Target, a DUF1566 domain-containing protein from Vibrio parahaemolyticus, possibly one domain of a longer chain: MGGATDLTDVVDWSGQDTAIAAVGSGGLVIGSSLGSTTTQASTTNSIGGTITSEPSTIDVKTLVSITVSPSDVSIGIGESQQLTVTGYFSYSTEGDISEVVTWNVTDPNIAVISEGAGGSLVSGGTAAYGATTAVAMSQGITSNTVNISAINTLAGPAIDVLDVTNGDGTGKLYVNSPSVAYLDSIGGSDSSGVFAETTPVGDFYVYTWEQANTLCDTYNAQRLAGRTNWRLPEASELQELQGTYSNLFNARGWPVNLLYWSNSLVGSGPNHYLVSLLLELTSGNNFDAYYTSCTSEP

Starting binder, a minibinder of 71 residues: MKYEQIGSARVEVEYDDDEPGSIPVEGDIYELVDDNGEPVYQLLVKYKRKDGTKVIKAFWLDEEELEELLS

Folding the sequences together gives this model.
Amino acid sequence: MGGATDLTDVVDWSGQDTAIAAVGSGGLVIGSSLGSTTTQASTTNSIGGTITSEPSTIDVKTLVSITVSPSDVSIGIGESQQLTVTGYFSYSTEGDISEVVTWNVTDPNIAVISEGAGGSLVSGGTAAYGATTAVAMSQGITSNTVNISAINTLAGPAIDVLDVTNGDGTGKLYVNSPSVAYLDSIGGSDSSGVFAETTPVGDFYVYTWEQANTLCDTYNAQRLAGRTNWRLPEASELQELQGTYSNLFNARGWPVNLLYWSNSLVGSGPNHYLVSLLLELTSGNNFDAYYTSCTSEP
Amino acid sequence: MKYEQIGSARVEVEYDDDEPGSIPVEGDIYELVDDNGEPVYQLLVKYKRKDGTKVIKAFWLDEEELEELLS
């Protein structure tokens, strides 16, 4: 038998039920409706006869249901969770459709879910913590409900290490003012009492300016995040932090109902500027003890 | 300096530990000025819990709340 010649571009494609699928020039198949059809190639020989290939079967599959797993998600500060979105099709087939679904999140202030390439990744929203729900949607089909909890643990024995330059812990770092539970878990530092915070609910230590510097030295001794150069930020650094993130409780779960110490003198001193991480506010008045965010540059 | 106490008020502070009841305290009301020159108000209270822990608590006030507390 001689060699075969590729006739894909020079034959007529026919035989299909175009209500189910259509075959265009070059053999491209476009599905239209659920079902099974056939297609075949033909050409005309030199005496007007038709040469027709064996039929090929085209099966058009329709999405029947969507399942999302896991259906209960807890995400903490800076965390994300990849969901697996499985489409079940006619003829008992299935496939991963994570990158083609759209999402409806009941409260997008609490959580967001990515779409498109890298889709179906759950992360915290920018304005709230708590519980919400979501469903995936494709082709008029709605998935099971996903229950999402965005969790703030910073009133417990945890601390947030925020990298404002690189996002991976290698850049310029800030930490929230520590809870009683966290600071006690690392051996404590001198403080001037407890603030009964409501955002998040819990107890956080407060500091004189001198105690705030001592806290940063405690972090140096502990090698927090592998760093030994923790210090009080300048007021301009805290203002930039607030300008970037707005309300730091909403953005990162930080305690914000008290001002934060800076290293910046008011005039020739002895007062230092205080900066809000709740709203755009800077004060030169030192009446009490306040919160502390230490910073570390690489 | 333009950060000053502008008044005080007696308020009832609920205990934070699921214990029923409240404690009457006198809180100090402060006016602060944000970076845009607009006033912001805070009520600051200090008290002790039943276990002896010294506590500070703050409440941000809008103008209606401020007027009610100072009236």
């Amino acid at each position: 038998m001689g060699g075969a010649t590729d006739l894909t571009d020079v034959v007529d494609w026919s035989g299909q039920d175009t209500a189910i699928a259509a075959v265009g020039s070059g053999g491209l198949v476009i599905g239209s409706s659920l079902g099974s059809t056939t297609t075949q190639a033909s050409t005309t020989n030199s005496i007007g006869g038709t040469i027709t290939s064996e039929p090929s079967t085209i099966d058009v599959k329709t999405l029947v249901s969507i399942t999302v797993s896991p259906s209960d998600v807890s995400i903490g500060i800076g965390e994300s969770q990849q969901l697996t979105v499985t489409g079940y099709f006619s003829y008992s087939t299935e496939g991963d459709i994570s990158e083609v679904v759209t999402w409806n999140v009941t409260d997008p202030n609490i959580a967001v879910i990515s779409e498109g390439a890298g889709g179906s990744l759950v992360s915290g929203g920018t304005a709230a913590y708590g519980a919400t729900t979501a469903v995936a949607m494709s082709q008029g089909i709605t998935s099971n409900t996903v229950n999402i909890s965005a969790i703030n643990t910073l009133a417990g024995p945890a601390i947030d290490v925020l990298d404002v330059t690189n996002g991976d812990g290698t850049g310029k770092l800030y930490v929230n003012s520590p809870s009683v539970a966290y600071l006690d878990s690392i051996g404590g530092s001198d403080s001037s009492g407890v603030f009964a915070e409501t955002t998040p609910v819990g107890d956080f230590y407060v500091y004189t300016w001198e105690q705030a510097n001592t806290l940063c030295d405690t972090y140096n001794a502990q090698r927090l995040a592998g760093r030994t150069n923790w210090r009080l930020p300048e007021a301009s650094e805290l203002q930039e932090l607030q300008g970037t993130y707005s309300n730091l409780f909403n953005a990162r779960g930080w305690p914000v109902n008290l001002l934060y110490w800076s290293n910046s003198l008011v005039g020739s001193g002895p007062n230092h500027y205080l900066v809000s991480l709740l709203l755009e506010l800077t004060s030169g008045n030192n009446f009490d003890a306040y919160y502390t965010s230490c910073t570390s540059e690489p | 300096m333009k950060y000053e106490q502008i008044g005080s008020a007696r308020v009832e502070v609920e205990y934070d530990d699921d214990e029923p009841g409240s404690i009457p305290v006198e809180g100090d009301i402060y006016e602060l000025v944000d970076d845009n020159g607009e006033p912001v108000y805070q009520l600051l209270v200090k008290y002790k819990r039943k276990d002896g822990t010294k506590v500070i608590k703050a409440f941000w006030l809008d103008e209606e709340e401020l007027e009610e507390l100072l009236s």

The site on the target combines strand residues (Val194, Phe195, Ala196, Asp203, Ser283) with loop residues (Asn257, Leu278, Leu281, Phe287), and Asp288 lies beside them. It is largely apolar, with two acidic residues and a polar asparagine among the greasy ones. The binder meets it mainly through its four strands. Tyr3 is on strand 1, Tyr30 and Leu32 on strand 2, Gln42, Lys46 and Arg49 on strand 3, and Thr53, Ile56, Lys57, Ala58 and Trp60 on strand 4.

Every structure and every outcome below is computed; none has been tested at the bench. Each mutant is compared with the working design, meaning the best one so far, which at first is the starting binder.

## p.Trp60Asp

Trp60, on the binder's strand 4, hydrogen-bonds to the target's Asn257 and lies against Asn257 and Leu278. The change puts a short acidic side chain there. Is it correct to say that the p.Trp60Asp mutant outperforms the working design in binding the target?

Prediction: Incorrect; it is expected to underperform, and the working design stays as it is. Asp60 makes no lasting contact with the target. Tyr30 also loses its contact with Phe287, and Gln42 its hydrogen bond to the backbone of Asn257. The likely reason is that a small, charged side chain cannot replace a large aromatic one beside Leu278.

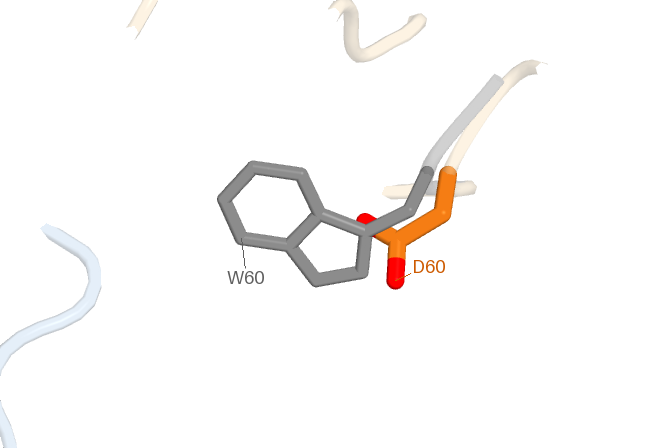
Close-up of p.Trp60Asp, with the old side chain gray, the new one orange and the old binder laid onto the new pose; target residues would be blue, but none is close enough to be drawn. In every panel, a dashed line is a polar contact in that particular model; only those that persist from model to model count as bonds in the text.

## p.Val33Ile

Val33, on strand 2, only grazes the target's Leu281. The change adds one carbon to an apolar side chain. Relative to the working design, is the p.Val33Ile mutant a tighter or a looser binder of the target?

Prediction: Neither; the modelled affinity is about the same, and the change is not kept. Ile33 makes only glancing contact with Leu279 and Leu281. The two side chains are so alike, and so marginal to the interface, that little difference would be expected.

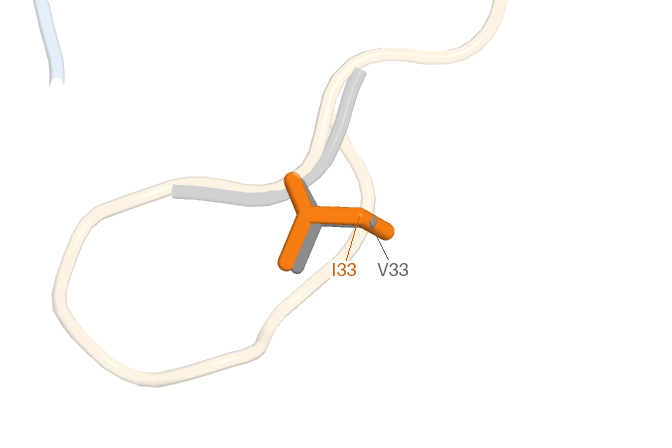
Close-up of p.Val33Ile, with the old binder laid onto the new pose; no target residue is close enough to be drawn.

## p.Ile23Val

Ile23, on strand 2, has no lasting contact with the target. The change trims it by one carbon. Answer with up, down, or flat: how does the p.Ile23Val mutant affect binding?

Prediction: Up. The mutant is predicted to bind better and becomes the working design. Val23 doesn't touch the target either. Elsewhere, the side chain of Asp35 gains a hydrogen bond to the backbone of Glu280, but nothing links that clearly to position 23. The contacts don't explain this gain.

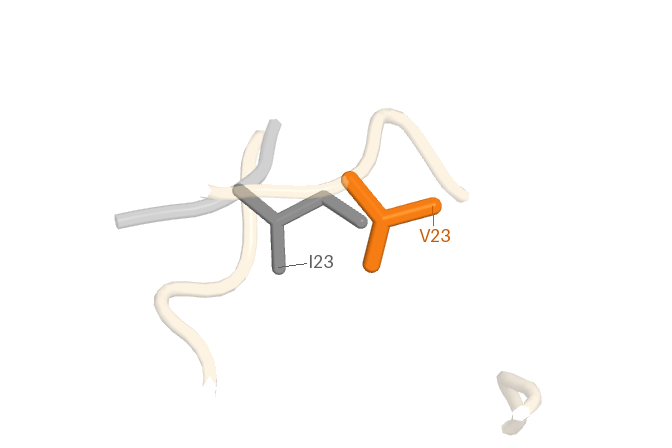
Close-up of p.Ile23Val; no target residue is close enough to be drawn.

## Positions 3, 35, 46 and 54

This mutant carries p.Tyr3Asn, p.Asp35Arg, p.Lys46His and p.Lys54Asn. Tyr3 rests on the target's Leu259 and Ser283, and its backbone hydrogen-bonds to Asn285. Asp35, in a loop, hydrogen-bonds to the backbone of Glu280 while sitting near that residue's like charge. Lys46 forms a salt bridge with Asp288, and Lys54 pairs backbone to backbone with Val194. Would ordering all four changes give a better binder than the working design?

Prediction: No, a much worse binder, so the working design stands. The model cannot place this mutant reliably, so its new contacts can't be read. One possible reason is the loss of Tyr3's aromatic ring from an apolar patch, but four changes made together can't be told apart.

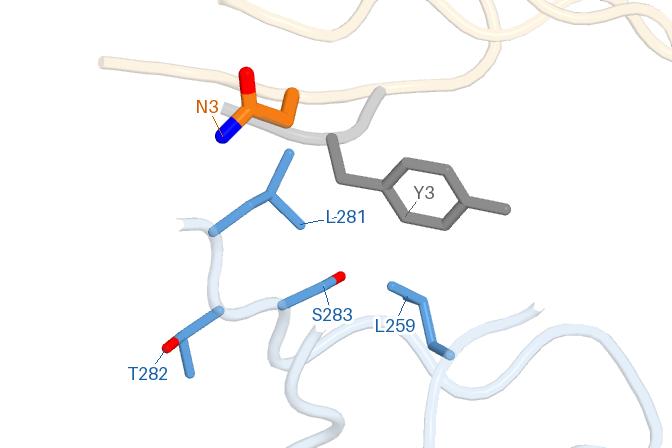
Close-up of p.Tyr3Asn, with the mutant laid onto the earlier design's pose; the target's Leu259, Leu281, Thr282 and Ser283 are drawn.

## p.Trp60Tyr

Trp60 now hydrogen-bonds to Asn257 and rests on Leu278. The change swaps one aromatic side chain for a smaller one that can also hydrogen-bond. Is it correct to say that the p.Trp60Tyr mutant outperforms the working design in binding the target?

Prediction: Incorrect; performance is expected to be on par, and Trp60 is retained. Tyr60 keeps the hydrogen bond to Asn257 and lies against that residue, but gives up Leu278. The backbone hydrogen bond from Tyr3 to Asn285 is also lost. Tyrosine probably serves because it is still aromatic and still able to hydrogen-bond, unlike the aspartate tried here before, which kept no contact at all.

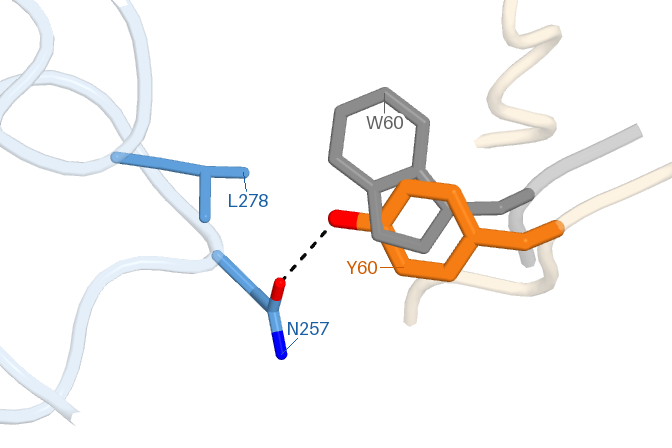
Close-up of p.Trp60Tyr, with the target's Asn257 and Leu278 drawn.

## p.Lys46Tyr

Lys46, on strand 3, forms a salt bridge with the target's Asp288. The change replaces its positive charge with a neutral aromatic ring. Relative to the working design, is the p.Lys46Tyr mutant a tighter or a looser binder of the target?

Prediction: Looser, so the change is dropped. Tyr46 still reaches Asp288, with a hydrogen bond and direct packing, but the charge pairing is gone. That is the likeliest cause. The backbone hydrogen bond from Tyr3 to Asn285 disappears too, yet it also disappears in p.Trp60Tyr, which is predicted to hold level.

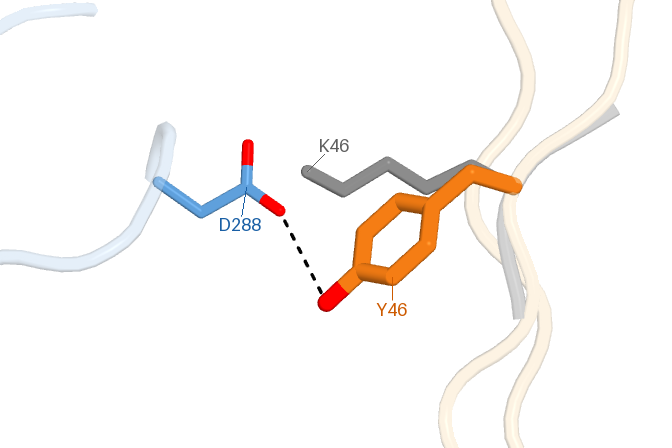
Close-up of p.Lys46Tyr, with the target's Asp288 drawn.

## Positions 3, 42, 46 and 53

This mutant combines p.Tyr3Asn, p.Gln42His, p.Lys46Tyr and p.Thr53Ile. Tyr3 covers Leu259 and Ser283 and has its backbone hydrogen bond to Asn285. Gln42 hydrogen-bonds through its side chain to the backbone of Asn257, Lys46 pairs with Asp288, and Thr53 sits on Val194. Answer with up, down, or flat: how does this mutant affect binding?

Prediction: Down, and by a large margin; the working design is unchanged. Again the model gives no trustworthy placement, so there are no new contacts to interpret. p.Lys46Tyr alone is predicted to weaken binding, though less severely, so the other changes probably add to the damage. Which of them matters most can't be said.

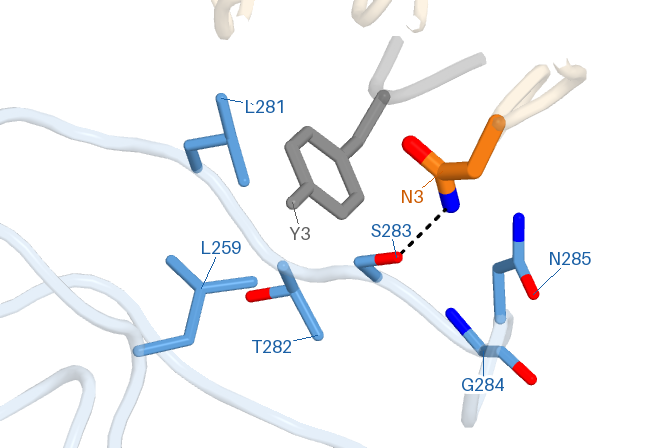
Close-up of p.Tyr3Asn in this mutant, with the target's Leu259, Leu281, Thr282, Ser283, Gly284 and Asn285 drawn.

## p.Met1Glu

Met1, at the start of the chain, has only a marginal contact with the target's Thr282. The change makes it acidic. Would ordering p.Met1Glu give a better binder than the working design?

Prediction: No, an equivalent binder, and Met1 stays. The side chain of Glu1 gains a hydrogen bond to the backbone of Gly284, yet no overall benefit is predicted. The contacts don't show why; a new hydrogen bond is simply no guarantee of tighter binding.

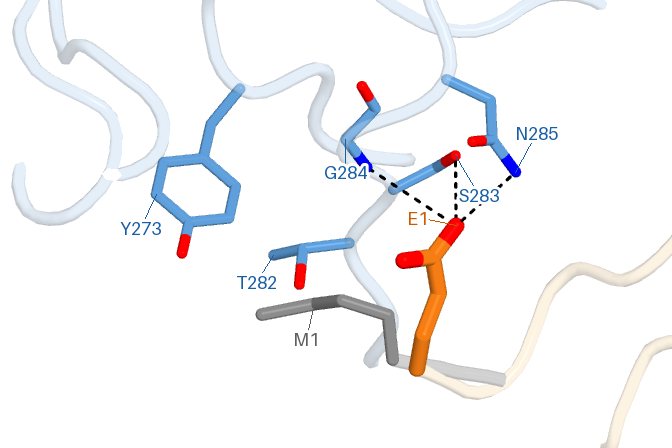
Close-up of p.Met1Glu, with the target's Tyr273, Thr282, Ser283, Gly284 and Asn285 drawn.

## p.Asp17Lys

Asp17, in a loop, makes no lasting contact with the target. The change reverses its charge. Is it correct to say that the p.Asp17Lys mutant outperforms the working design in binding the target?

Prediction: Correct; it is expected to outperform it, and it becomes the working design. Lys17 forms a salt bridge with Asp203, the acidic residue that Arg49 already engages, and Leu32 now reaches Leu279. Two hydrogen bonds are lost, from Tyr3's backbone to Asn285 and from Asp35 to the backbone of Glu280. A positive charge facing an acidic residue is the probable source of the gain.

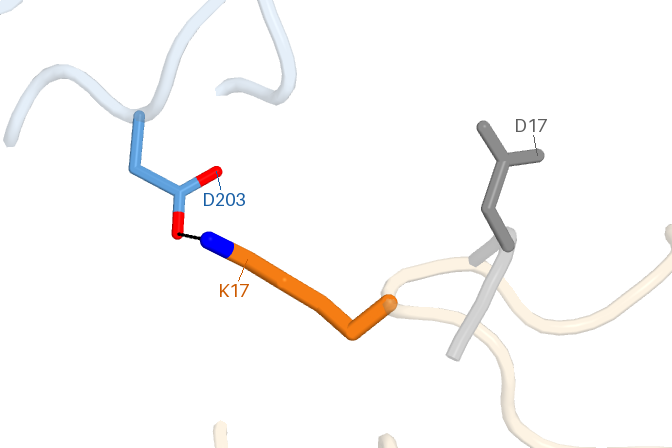
Close-up of p.Asp17Lys, with the old binder laid onto the new pose and the target's Asp203 drawn.

## p.Gln42Met

Gln42, on strand 3, hydrogen-bonds through its side chain to the backbone of Asn257. The change keeps a similar length but removes the polar group. Relative to the working design, is the p.Gln42Met mutant a tighter or a looser binder of the target?

Prediction: Looser, so Gln42 remains. Met42 merely brushes Phe287. Some neighbors gain contacts, including Tyr3 on Phe287, Asp34 on Leu281 and a backbone pairing between Asp35 and Glu280, while Tyr3 loses Leu259 and Leu32 loses Leu279. The likely cost is the hydrogen bond to Asn257, which methionine's apolar side chain cannot replace.

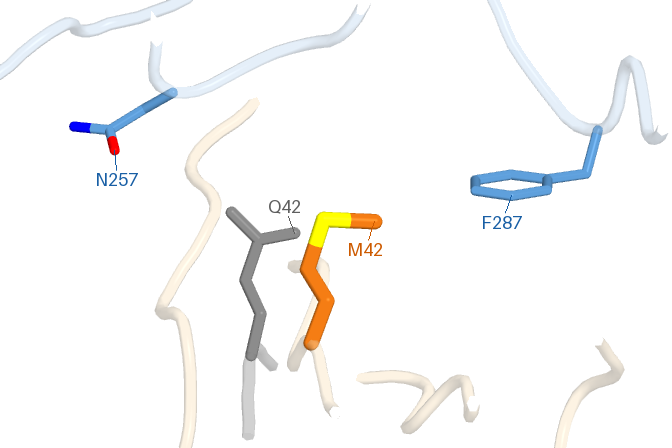
Close-up of p.Gln42Met, with the target's Asn257 and Phe287 drawn.

## Positions 1, 33, 49 and 57

This mutant carries p.Met1Leu, p.Val33Tyr, p.Arg49Leu and p.Lys57Glu. Met1 now lies on Glu280 and Leu281, and Val33 just reaches Leu279. Arg49 forms a salt bridge with Asp203, and Lys57 rests on Ala196. Answer with up, down, or flat: how does this mutant affect binding?

Prediction: Down, and steeply; the working design is kept. No dependable placement emerges, so the new side chains can't be assigned contacts. Removing the positive charge that faces Asp203 is a plausible contributor, but this mutant alone can't separate it from the other three changes.

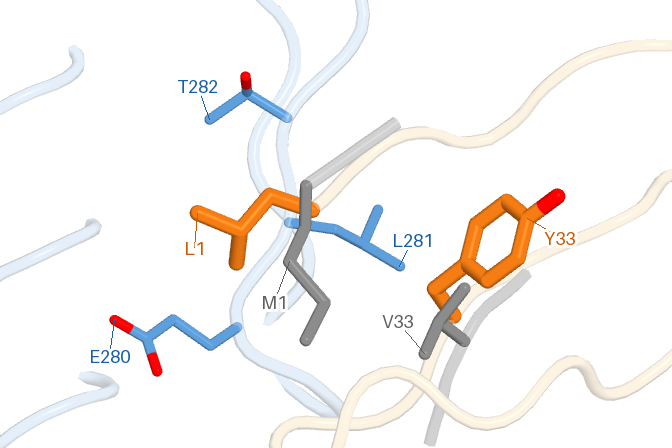
Close-up of p.Met1Leu and p.Val33Tyr, with the mutant laid onto the earlier design's pose; the target's Glu280, Leu281 and Thr282 are drawn.

## p.Arg49Met

Arg49, on strand 3, forms a salt bridge with the target's Asp203, which Lys17 also engages. The change substitutes an uncharged, apolar side chain. Would ordering p.Arg49Met give a better binder than the working design?

Prediction: No, a far worse binder, and Arg49 stays. The model no longer settles on a reliable placement. Here the change stands alone, so the loss can be laid to position 49. The likely reason is the missing positive charge opposite Asp203, which Lys17 evidently doesn't make up for.

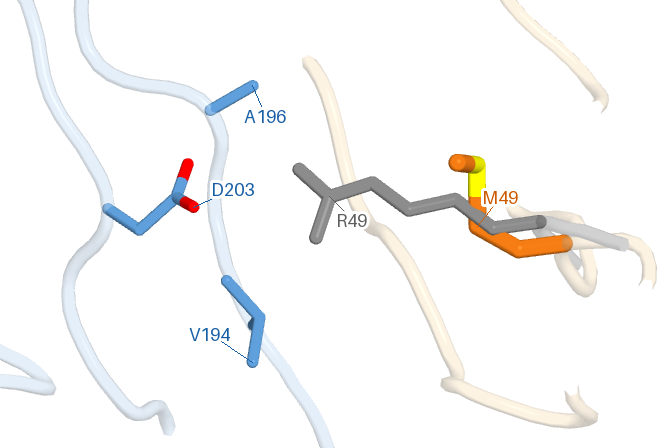
Close-up of p.Arg49Met, with the target's Val194, Ala196 and Asp203 drawn.

## Positions 5, 35, 40 and 56

This mutant combines p.Gln5Leu, p.Asp35Ala, p.Val40Phe and p.Ile56Met. Gln5 and Val40 have no lasting contact with the target. Asp35 only skims Ser246, Leu279 and Glu280. Ile56 pairs through its backbone with Val194 and Ala196 and covers Phe195. Is it correct to say that this mutant outperforms the working design in binding the target?

Prediction: Correct; it is expected to outperform it by a wide margin, and all four changes carry forward. Phe40 now covers Leu279, and Met56 keeps its backbone pairing while extending to Val206, Leu258 and Phe287. Ala35 pairs with the backbone of Glu280, Leu5 grazes Asn286, and Tyr3 gains Leu274 and Asn286. Lys46 loses its salt bridge with Asp288, and Trp60 its packing on Asn257. Greater apolar cover of an apolar surface probably helps, but no single change can claim the credit.

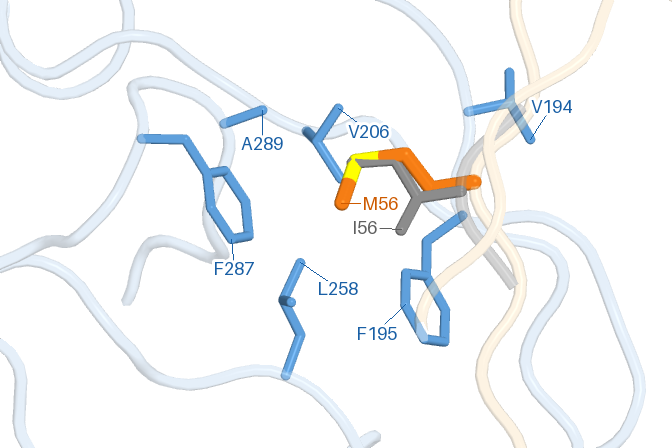
Close-up of p.Ile56Met, with the target's Val194, Phe195, Val206, Leu258, Phe287 and Ala289 drawn.

## p.Met56Gln

Met56, on strand 4, covers Phe195, Val206, Leu258 and Phe287, and its backbone pairs with Val194 and Ala196. The change keeps the length but adds a polar end. Relative to the working design, is the p.Met56Gln mutant a tighter or a looser binder of the target?

Prediction: Neither; the computed affinity is about equal, and Met56 is retained. Gln56 keeps the backbone pairing and Phe195 but loses the other three residues. Tyr3 shifts its contacts from Asn286 to Asn285 and Phe287, and Tyr30 leaves Asn286. The preserved backbone pairing may be what holds binding level, so Met56's wider reach is not clearly what made the previous mutant better.

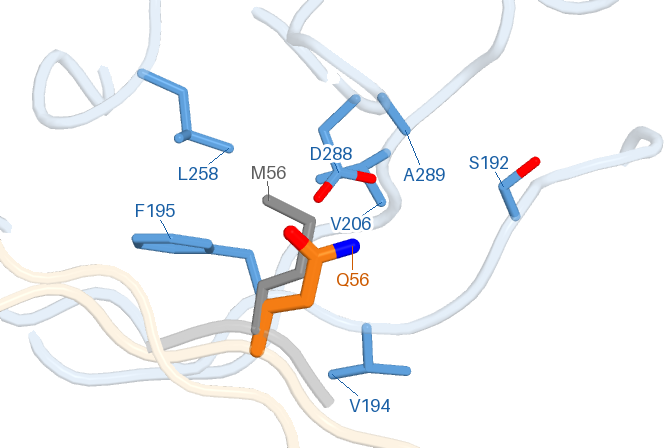
Close-up of p.Met56Gln, with the target's Ser192, Val194, Phe195, Val206, Leu258, Asp288 and Ala289 drawn.

## Positions 23, 40, 42 and 60

This mutant carries p.Val23Thr, p.Phe40Arg, p.Gln42Leu and p.Trp60Leu. Val23 touches nothing on the target, and Phe40 covers Leu279. Gln42 hydrogen-bonds to the backbone of Asn257, while Trp60 hydrogen-bonds to Asn257 and rests on Leu278. Answer with up, down, or flat: how does this mutant affect binding?

Prediction: Down, by a large margin, so none of the changes is kept. The binder shifts on the target. Thr23, Leu42 and Leu60 make no lasting contact, Arg40 only grazes Leu278 and Leu279, and Tyr3 loses Leu274, Ser283 and Asn286. A likely factor is that leucine's side chain cannot hydrogen-bond, so both links to Asn257 go at once, though the four changes remain entangled.

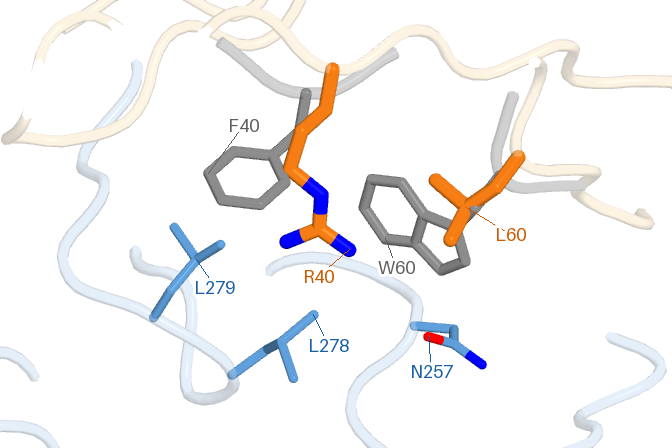
Close-up of p.Trp60Leu and p.Phe40Arg, with the target's Asn257, Leu278 and Leu279 drawn.

## p.Lys54Thr

Lys54, on strand 4, pairs backbone to backbone with the target's Val194. The change brings in a shorter, uncharged side chain. Would ordering p.Lys54Thr give a better binder than the working design?

Prediction: No, an equivalent binder, and Lys54 stays. Thr54 has only a faint contact with Val194, Thr53 leaves that residue, and Met56 leaves Val206. The contacts don't explain why these losses cost nothing, but Lys54 does not look essential.

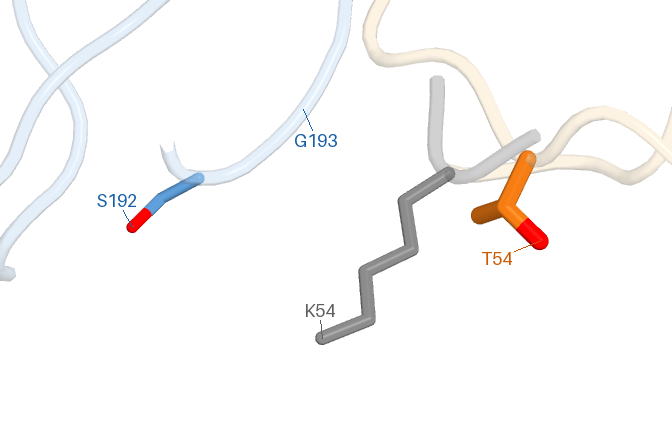
Close-up of p.Lys54Thr, with the target's Ser192 and Gly193 drawn.

## What this target wants

The best design overall is the mutant changed at positions 5, 35, 40 and 56, built on p.Ile23Val and p.Asp17Lys. It is predicted to bind far better than the starting binder, with a confidently modelled interface: MKYELIGSARVEVEYDKDEPGSVPVEGDIYELVDANGEPFYQLLVKYKRKDGTKVMKAFWLDEEELEELLS

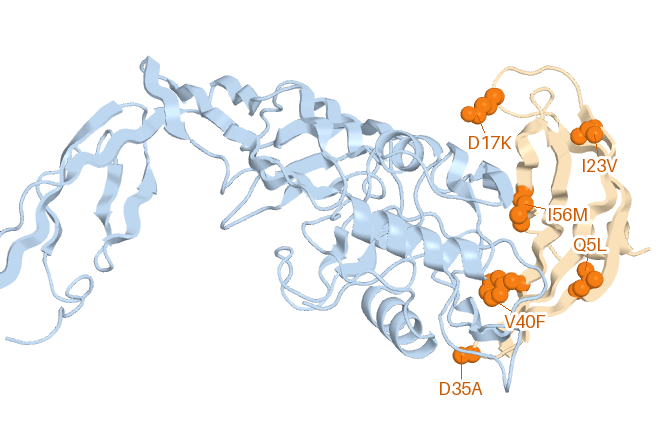
The whole final complex, with the target pale blue, the binder pale orange and the side chains that differ from the start shown as orange spheres.

The predictions favor positive charge opposite the target's Asp203. Arg49 is the clearest requirement, and Lys17 adds to it. Lysine also beats tyrosine at position 46, although the best design no longer shows that residue's salt bridge with Asp288.

Near Asn257, they favor side chains that can hydrogen-bond: glutamine at 42, and tryptophan or tyrosine at 60. Methionine at 42 and aspartate at 60 each weaken predicted binding when tried alone.

Over the leucines and Phe287, they favor broad apolar or aromatic cover. Tyr3 has many contacts in the best design, and both mutants that replace it with asparagine fare far worse, though always alongside other changes. Phe40 and Ala35 arrive in a strongly improved group, so their separate worth is unknown. At 56, methionine and glutamine come out level.

Positions 1, 33 and 54 tolerate the single changes tried there, and the benefit of valine at 23 remains unexplained. What the predictions advise against most plainly is giving up the charge at 49, the hydrogen-bonding side chain at 42, or the aromatic ring at 60.